# A minibinder at the surface of a uracil-DNA glycosylase

The target is a bacterial type-4 uracil-DNA glycosylase.

Target sequence: MSKSDLSQPNISEQLCNCLEPCSKVVVGRGNPSAHLMLVGEAPGAKEELLGKPFVGRSGKVLDNLLEVVGIDHQKDIYICNVMKSRPPNNRRPTRAEIAKHLPWLVHQIKLVKPFVIVLAGATALETFLEIKTKITVLRGTWQNWRGIAVMPIFHPSYLLRNPSNAKGSPLELTRSDLFEVRKRMETYQIL

Starting binder: NLSAKELVKIFMEEGPGIIGKVDFSIEEYEAIEEELKKQAKERMKELEKNGAASYGLQTLNQYANIYQAVSKAKEKKKEKEKKAQ

The predicted pose of the binder on its target:
Amino acid sequence: MSKSDLSQPNISEQLCNCLEPCSKVVVGRGNPSAHLMLVGEAPGAKEELLGKPFVGRSGKVLDNLLEVVGIDHQKDIYICNVMKSRPPNNRRPTRAEIAKHLPWLVHQIKLVKPFVIVLAGATALETFLEIKTKITVLRGTWQNWRGIAVMPIFHPSYLLRNPSNAKGSPLELTRSDLFEVRKRMETYQIL
Amino acid sequence: NLSAKELVKIFMEEGPGIIGKVDFSIEEYEAIEEELKKQAKERMKELEKNGAASYGLQTLNQYANIYQAVSKAKEKKKEKEKKAQ
């Protein structure tokens, strides 16, 4: 499987044979040749309908944050979720469900070959780092996963529920975290 | 006095934290930055040639950590010299 498989419509059918009916699988969006990857939790209703991750209200929050810090969501980043299909009633996925989908996520990482992975939310954080430390403690600090630099951030859906722009707010902190990601990506370009 | 190459070797072994304990001239910081770019470029070519291995990416990430720390120290030094004028 190649990087072109991550954006090909026919690849969605091949993925569906492993997980869910083809019409419900959500693989990713953006640029699979970018060395920056973002991993969220799971598709919601709009994502399931449109076949793309982060295209609902929380996705608009994410795209706005990326744009503000100078990350082009179409050119500079590949965006996906731990889960490739929507859990019933948008509940948090179970550990068993995550385990079933995890081989797909690992395969996407191998194809994208990211230098940096942004982990959006507690589910993504817990899936990667297998630690009990909370997202509120780890967000904004560089972590390491298999040699890849990792930045935990709040999930954009949390920002919808906490919309303040005040100093120290979830929105302001997440913007700062993504600005640090942008600076790291620029450092790789300089290097 | 240590060369930029020798300093980068020390920083790669010890990590970025020791950079805050040393006070270099702007010219010395710039020499360290250039050596870091040189070594990181050589490392990137090696990764492209042999494929990305986990250990190779970790080394590249350490170069980035050191570069960011050196760049921050350089900018702080520039601000101090600007205020002294």

Every structure and binding outcome here comes from computation, with no experimental measurement behind it.

## The binder's third and fourth helices

As a variant of the starting design, which is the first parent, the binder with L36Y in helix 3 and Y67R in helix 4 is predicted to bind more weakly. One aromatic ring is added and another gives way to a positive charge. Neither design has a reliable placement on the target, so contacts cannot explain the loss.

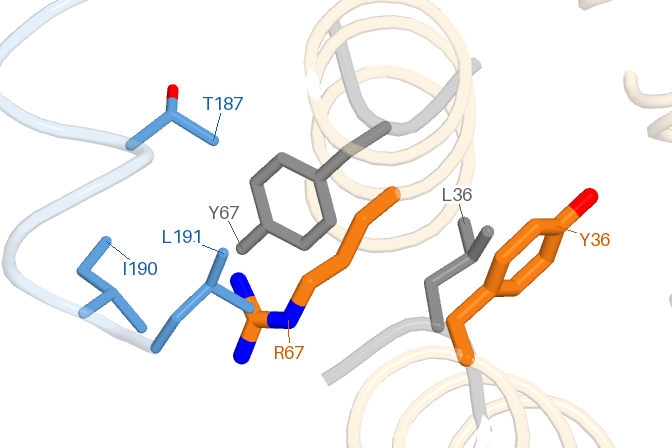
Binder edits L36Y and Y67R with target T187, I190 and L191; old side chains are gray, new ones orange and target residues blue. Only one of the repeated predictions is pictured each time, with dashes for its possible hydrogen bonds; a bond that most other predictions lack is treated as absent in the text.

For K37R in helix 3, predicted binding is about steady. Arginine keeps lysine's positive charge, and the binding position remains uncertain. The parent is retained.

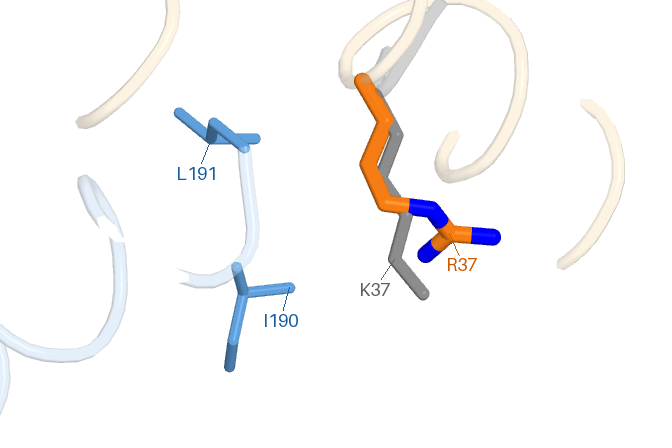
K37R with target I190 and L191.

According to the structural model, Y67R alone decreases binding. The arginine is therefore unfavorable even without L36Y, although with no settled pose it is unclear whether the lost ring or the added charge matters.

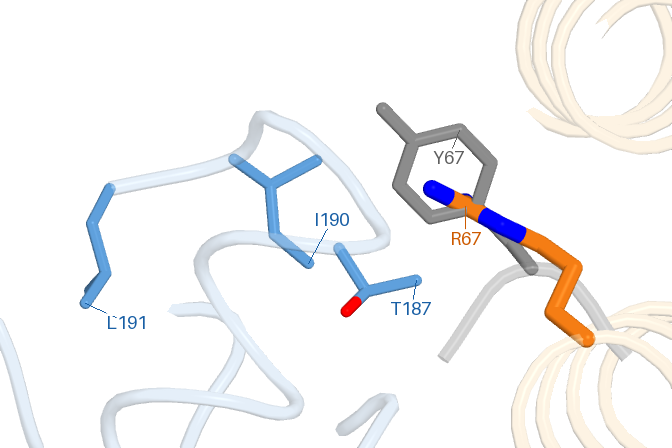
Y67R with target T187, I190 and L191.

The variant combining K37D and A40N is a weaker predicted binder. These helix 3 edits reverse a charge and replace a methyl group with a polar side chain. Docking stays uncertain, and their effects cannot be separated.

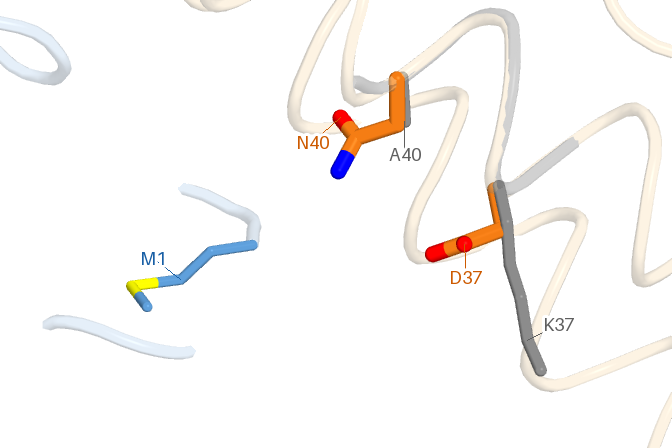
K37D and A40N with target M1, the old binder overlaid on the new pose.

For A40D with N61Y, modelled binding is lower. Helix 3 gains an acid and helix 4 a bulky ring, but no dependable interface emerges to show which is responsible.

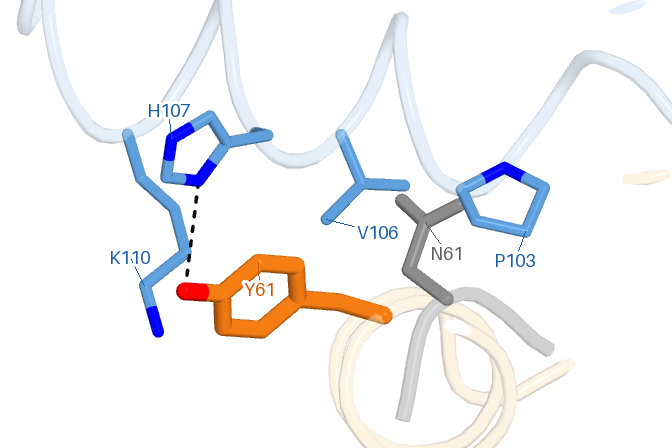
N61Y with target P103, V106, H107 and K110, the old binder overlaid on the new pose.

In the model, Y67L decreases binding, again without a trustworthy pose. Since leucine and arginine both fall short, this binder position may prefer tyrosine's flat ring to either a branched hydrocarbon or a charge.

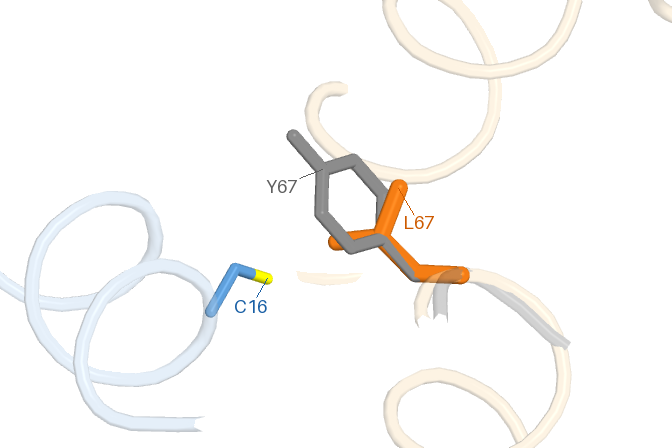
Y67L with target C16, the old binder overlaid on the new pose.

The N61Q variant is expected to bind more weakly than the parent. Glutamine carries the same amide one carbon farther from helix 4. Reach may matter here, though the unresolved docking offers no way to check.

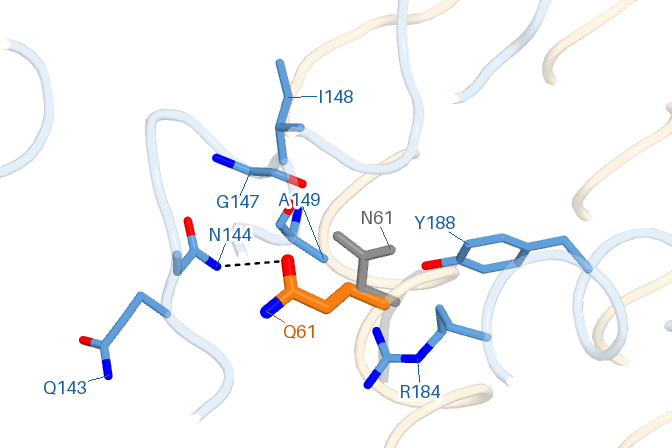
N61Q with target residues including G147, I148, R184 and Y188.

For L57H with A64I, computed binding is lower. One helix 4 position becomes more polar and the other bulkier. The binder still has no definite site, and the starting design remains the parent.

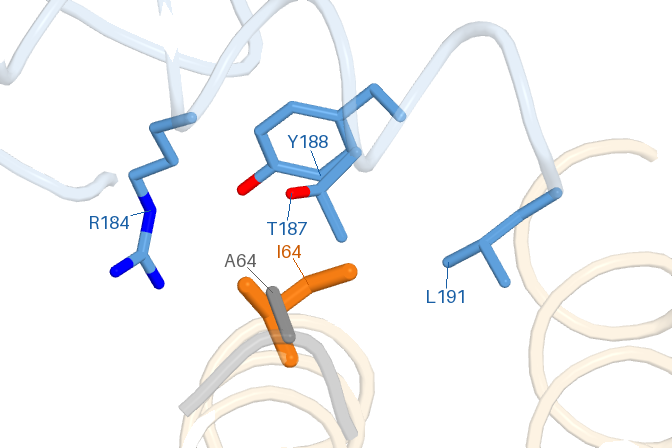
A64I with target R184, T187, Y188 and L191.

## Along the face of helix 4

According to the model, E42K in helix 3 together with N65D in helix 4 increases binding. A credible pose now appears, in which binder D65 forms a salt bridge with R184 on a target helix. Aspartate is about the size of asparagine but supplies a negative charge to complement arginine. Binder K42 makes no persistent contact, so the bridge is the likelier explanation, though neither edit is tested alone. Both carry forward into the new parent.

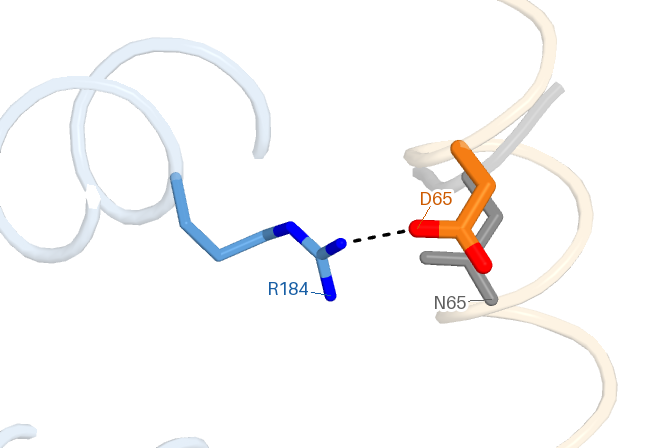
N65D with target R184.

As a variant of this parent, Y63V is a far weaker predicted binder. The tyrosine only grazes target L191, yet with valine the pose becomes unreliable again. So slight a contact hardly explains the loss. The tyrosine may support the binder's own structure, and valine is also less suited to a helix.

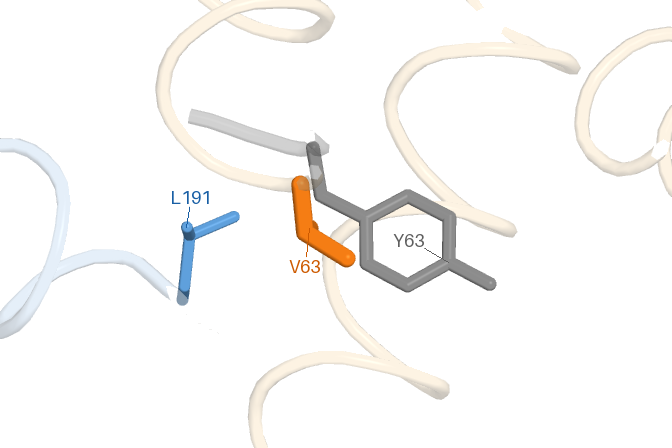
Y63V with target L191.

For L57I, predicted binding is much higher. The binder's leucine rests against target F115 and I148, and isoleucine keeps those contacts while adding target K113. Elsewhere, binder K41 now lies against target L191, and binder N61 hydrogen-bonds to the backbone of target F115. The two side chains are equally large and both hydrophobic, which suggests that branching nearer the backbone seats the helix better on this loop and strand. This variant becomes the parent.

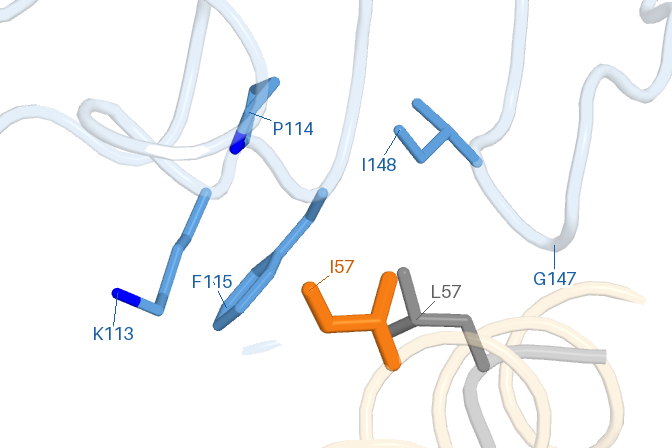
L57I with target K113, P114, F115, G147 and I148.

## In and around the contact surface

In the model, Q39E in helix 3 with A52K in helix 4 increases binding. Neither position holds a lasting contact with the target before or after, so the interface does not explain the gain. The added charges might influence helix stability or longer-range electrostatics. Both edits join the parent.

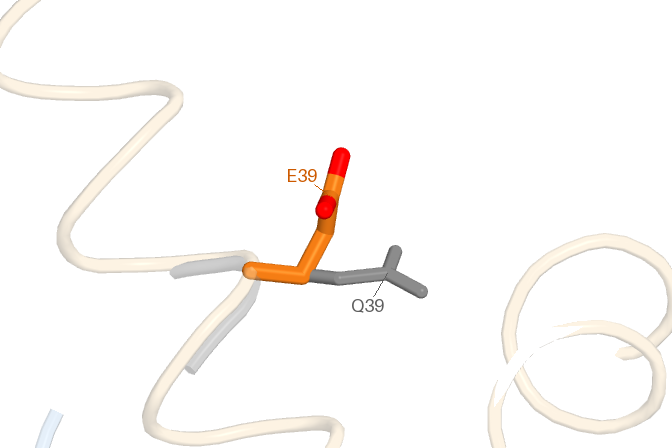
Q39E, with no target residue close enough to draw.

The Y63F variant is predicted to be a much weaker binder. Phenylalanine brushes target L191 just as tyrosine does, but the hydrogen bond from the backbone of binder N61 to target R184 disappears, as does the packing of binder Q68 on target T187. With valine also unfavorable, it appears that a hydrophobic group is not enough here, even an aromatic one. Tyrosine's hydroxyl may help position helix 4 indirectly.

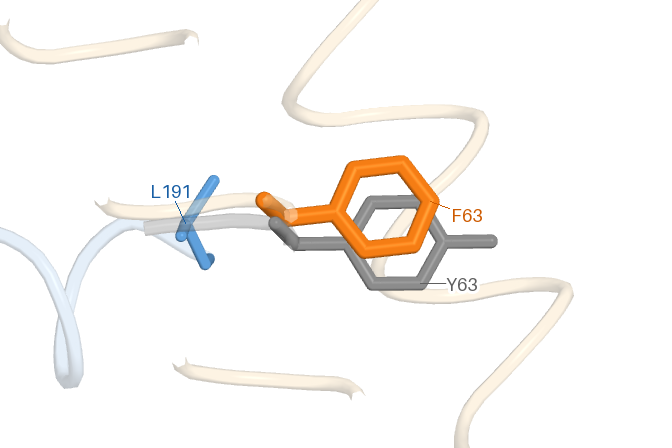
Y63F with target L191.

For K37R on the current parent, computed binding is far lower. Lysine packs against target I190, whereas arginine only skims target P21 and C22 in a shifted pose. Binder K41 and L60 lose target L191, and the N61 backbone loses its bond to target R184. Lysine's slender chain may fit against I190 better than one ending in a broad guanidinium group. The same edit is roughly neutral in the starting design, perhaps because that design has no well-defined fit to disturb.

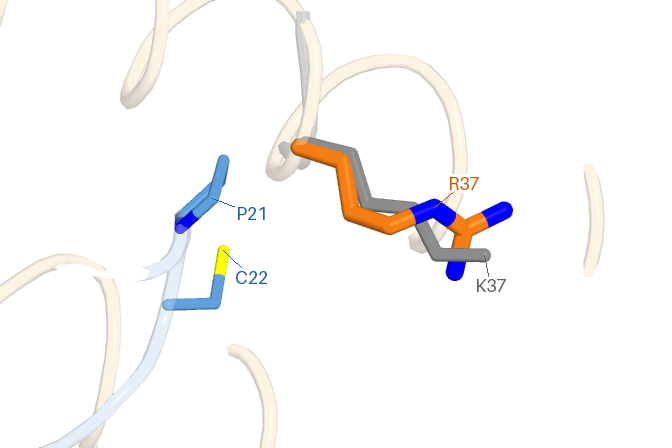
K37R with target P21 and C22, the old binder overlaid on the new pose.

According to the model, I66V sharply decreases binding. Neither side chain keeps contact with the target, but the binder's neighboring residues respond: Y67 gains packing on target I190, and Q68 trades its hydrogen bond to target R184 for one to T187. Removing a single carbon may alter packing within the binder, and the new contacts apparently do not compensate.

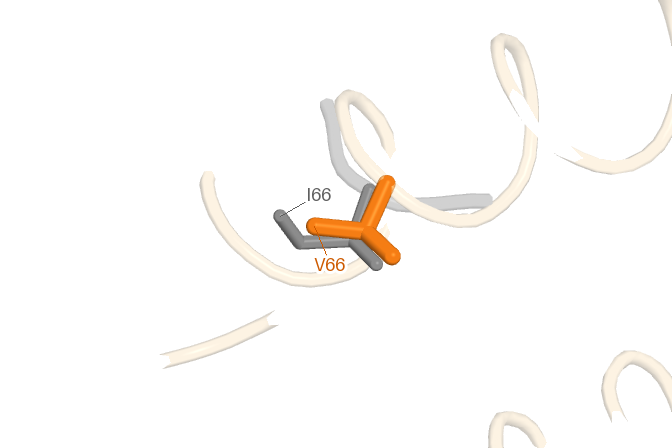
I66V, with no target residue close enough to draw.

The variant pairing S54E with Y63F is a far weaker predicted binder. It adopts a different pose: position 54, previously free of steady contacts, meets target P32, while position 63 exchanges its light touch on target L191 for one on W104. Y63F is already costly alone, so the glutamate offers no rescue, and its own effect is unknown.

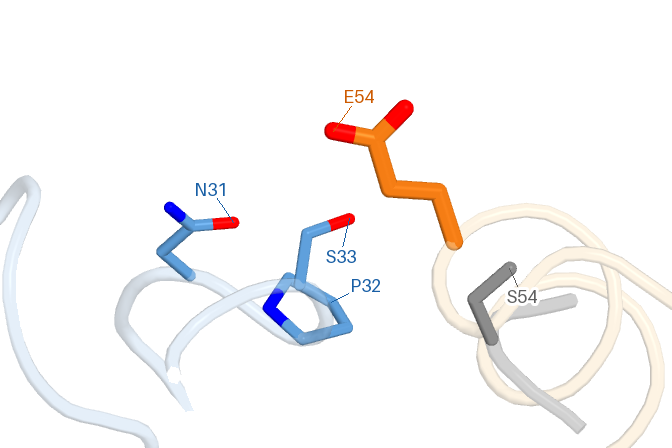
S54E with target N31, P32 and S33, the old binder overlaid on the new pose.

For D65Y with Q68A, modelled binding is much lower. In the parent, D65 forms the salt bridge to target R184, while Q68 hydrogen-bonds to that arginine and packs against it and T187. In the variant's displaced pose, tyrosine lies on target V25 and alanine scarcely reaches it. Binder N61 also loses its bonds to R184, and K41 leaves target L191. Removing the arginine's polar partners plausibly releases the helix, though the cost cannot be divided between the edits.

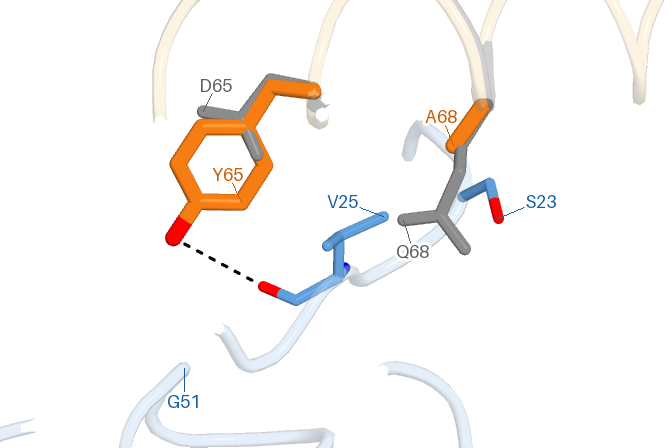
D65Y and Q68A with target S23, V25 and G51, the old binder overlaid on the new pose.

In the model, G20D in helix 2 with K82A near the end of helix 4 leaves binding essentially unaffected. Neither position engages the target in either design, which fits the lack of change. The parent is kept.

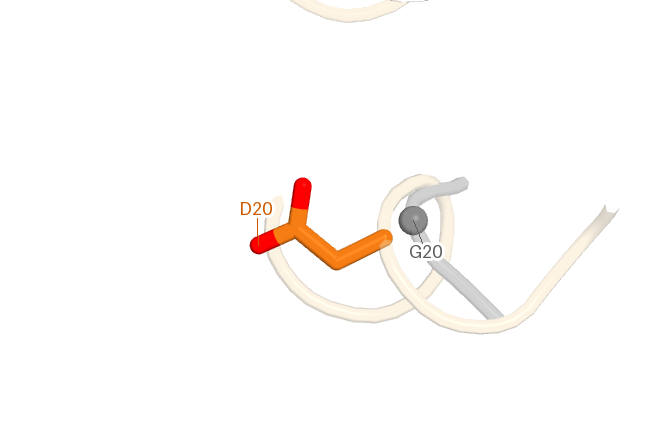
G20D, with no target residue close enough to draw.

## The interface as a whole

The best design carries Q39E, E42K, A52K, L57I and N65D. It has a confidently modelled interface and is predicted to bind far better than the starting design.

Final binder: NLSAKELVKIFMEEGPGIIGKVDFSIEEYEAIEEELKKEAKKRMKELEKNGKASYGIQTLNQYADIYQAVSKAKEKKKEKEKKAQ

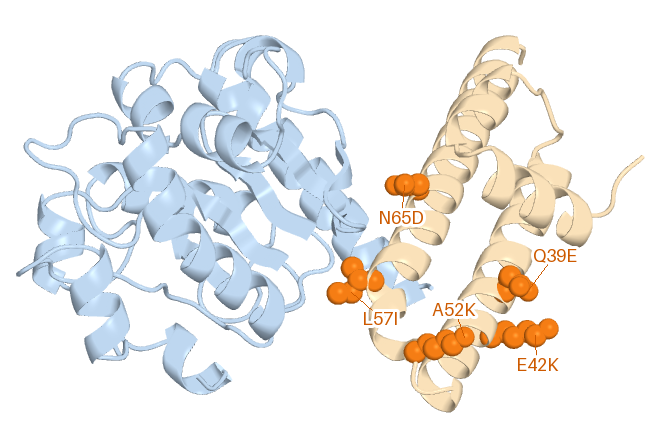
The final complex, with the target pale blue, the binder pale orange and side chains that differ from the start as orange spheres.

The predictions favor a helix that surrounds target R184 with polar partners: an acid at binder position 65 and amides at 61 and 68. Binder N61 also hydrogen-bonds to target Y188 and the backbones of F115 and G147, tying the target's helix and loops to a single residue.

Around this center, the favored contacts are largely nonpolar. Isoleucine suits binder position 57, against target K113 and F115, with binder Q58 alongside on G147. Binder L60 covers target F115, Y188 and L191, the small A64 sits against R184 and Y188, and Y67 lies over T187 and L191. From the binder's helix 3, K37 packs on target I190, while A40 and K41 meet L191.

The predictions disfavor removing the acid at 65 and the amide at 68 together, or replacing lysine with arginine at 37 in this pose. They also favor keeping binder Y63 and I66, where even conservative substitutions are costly despite little or no direct contact with the target.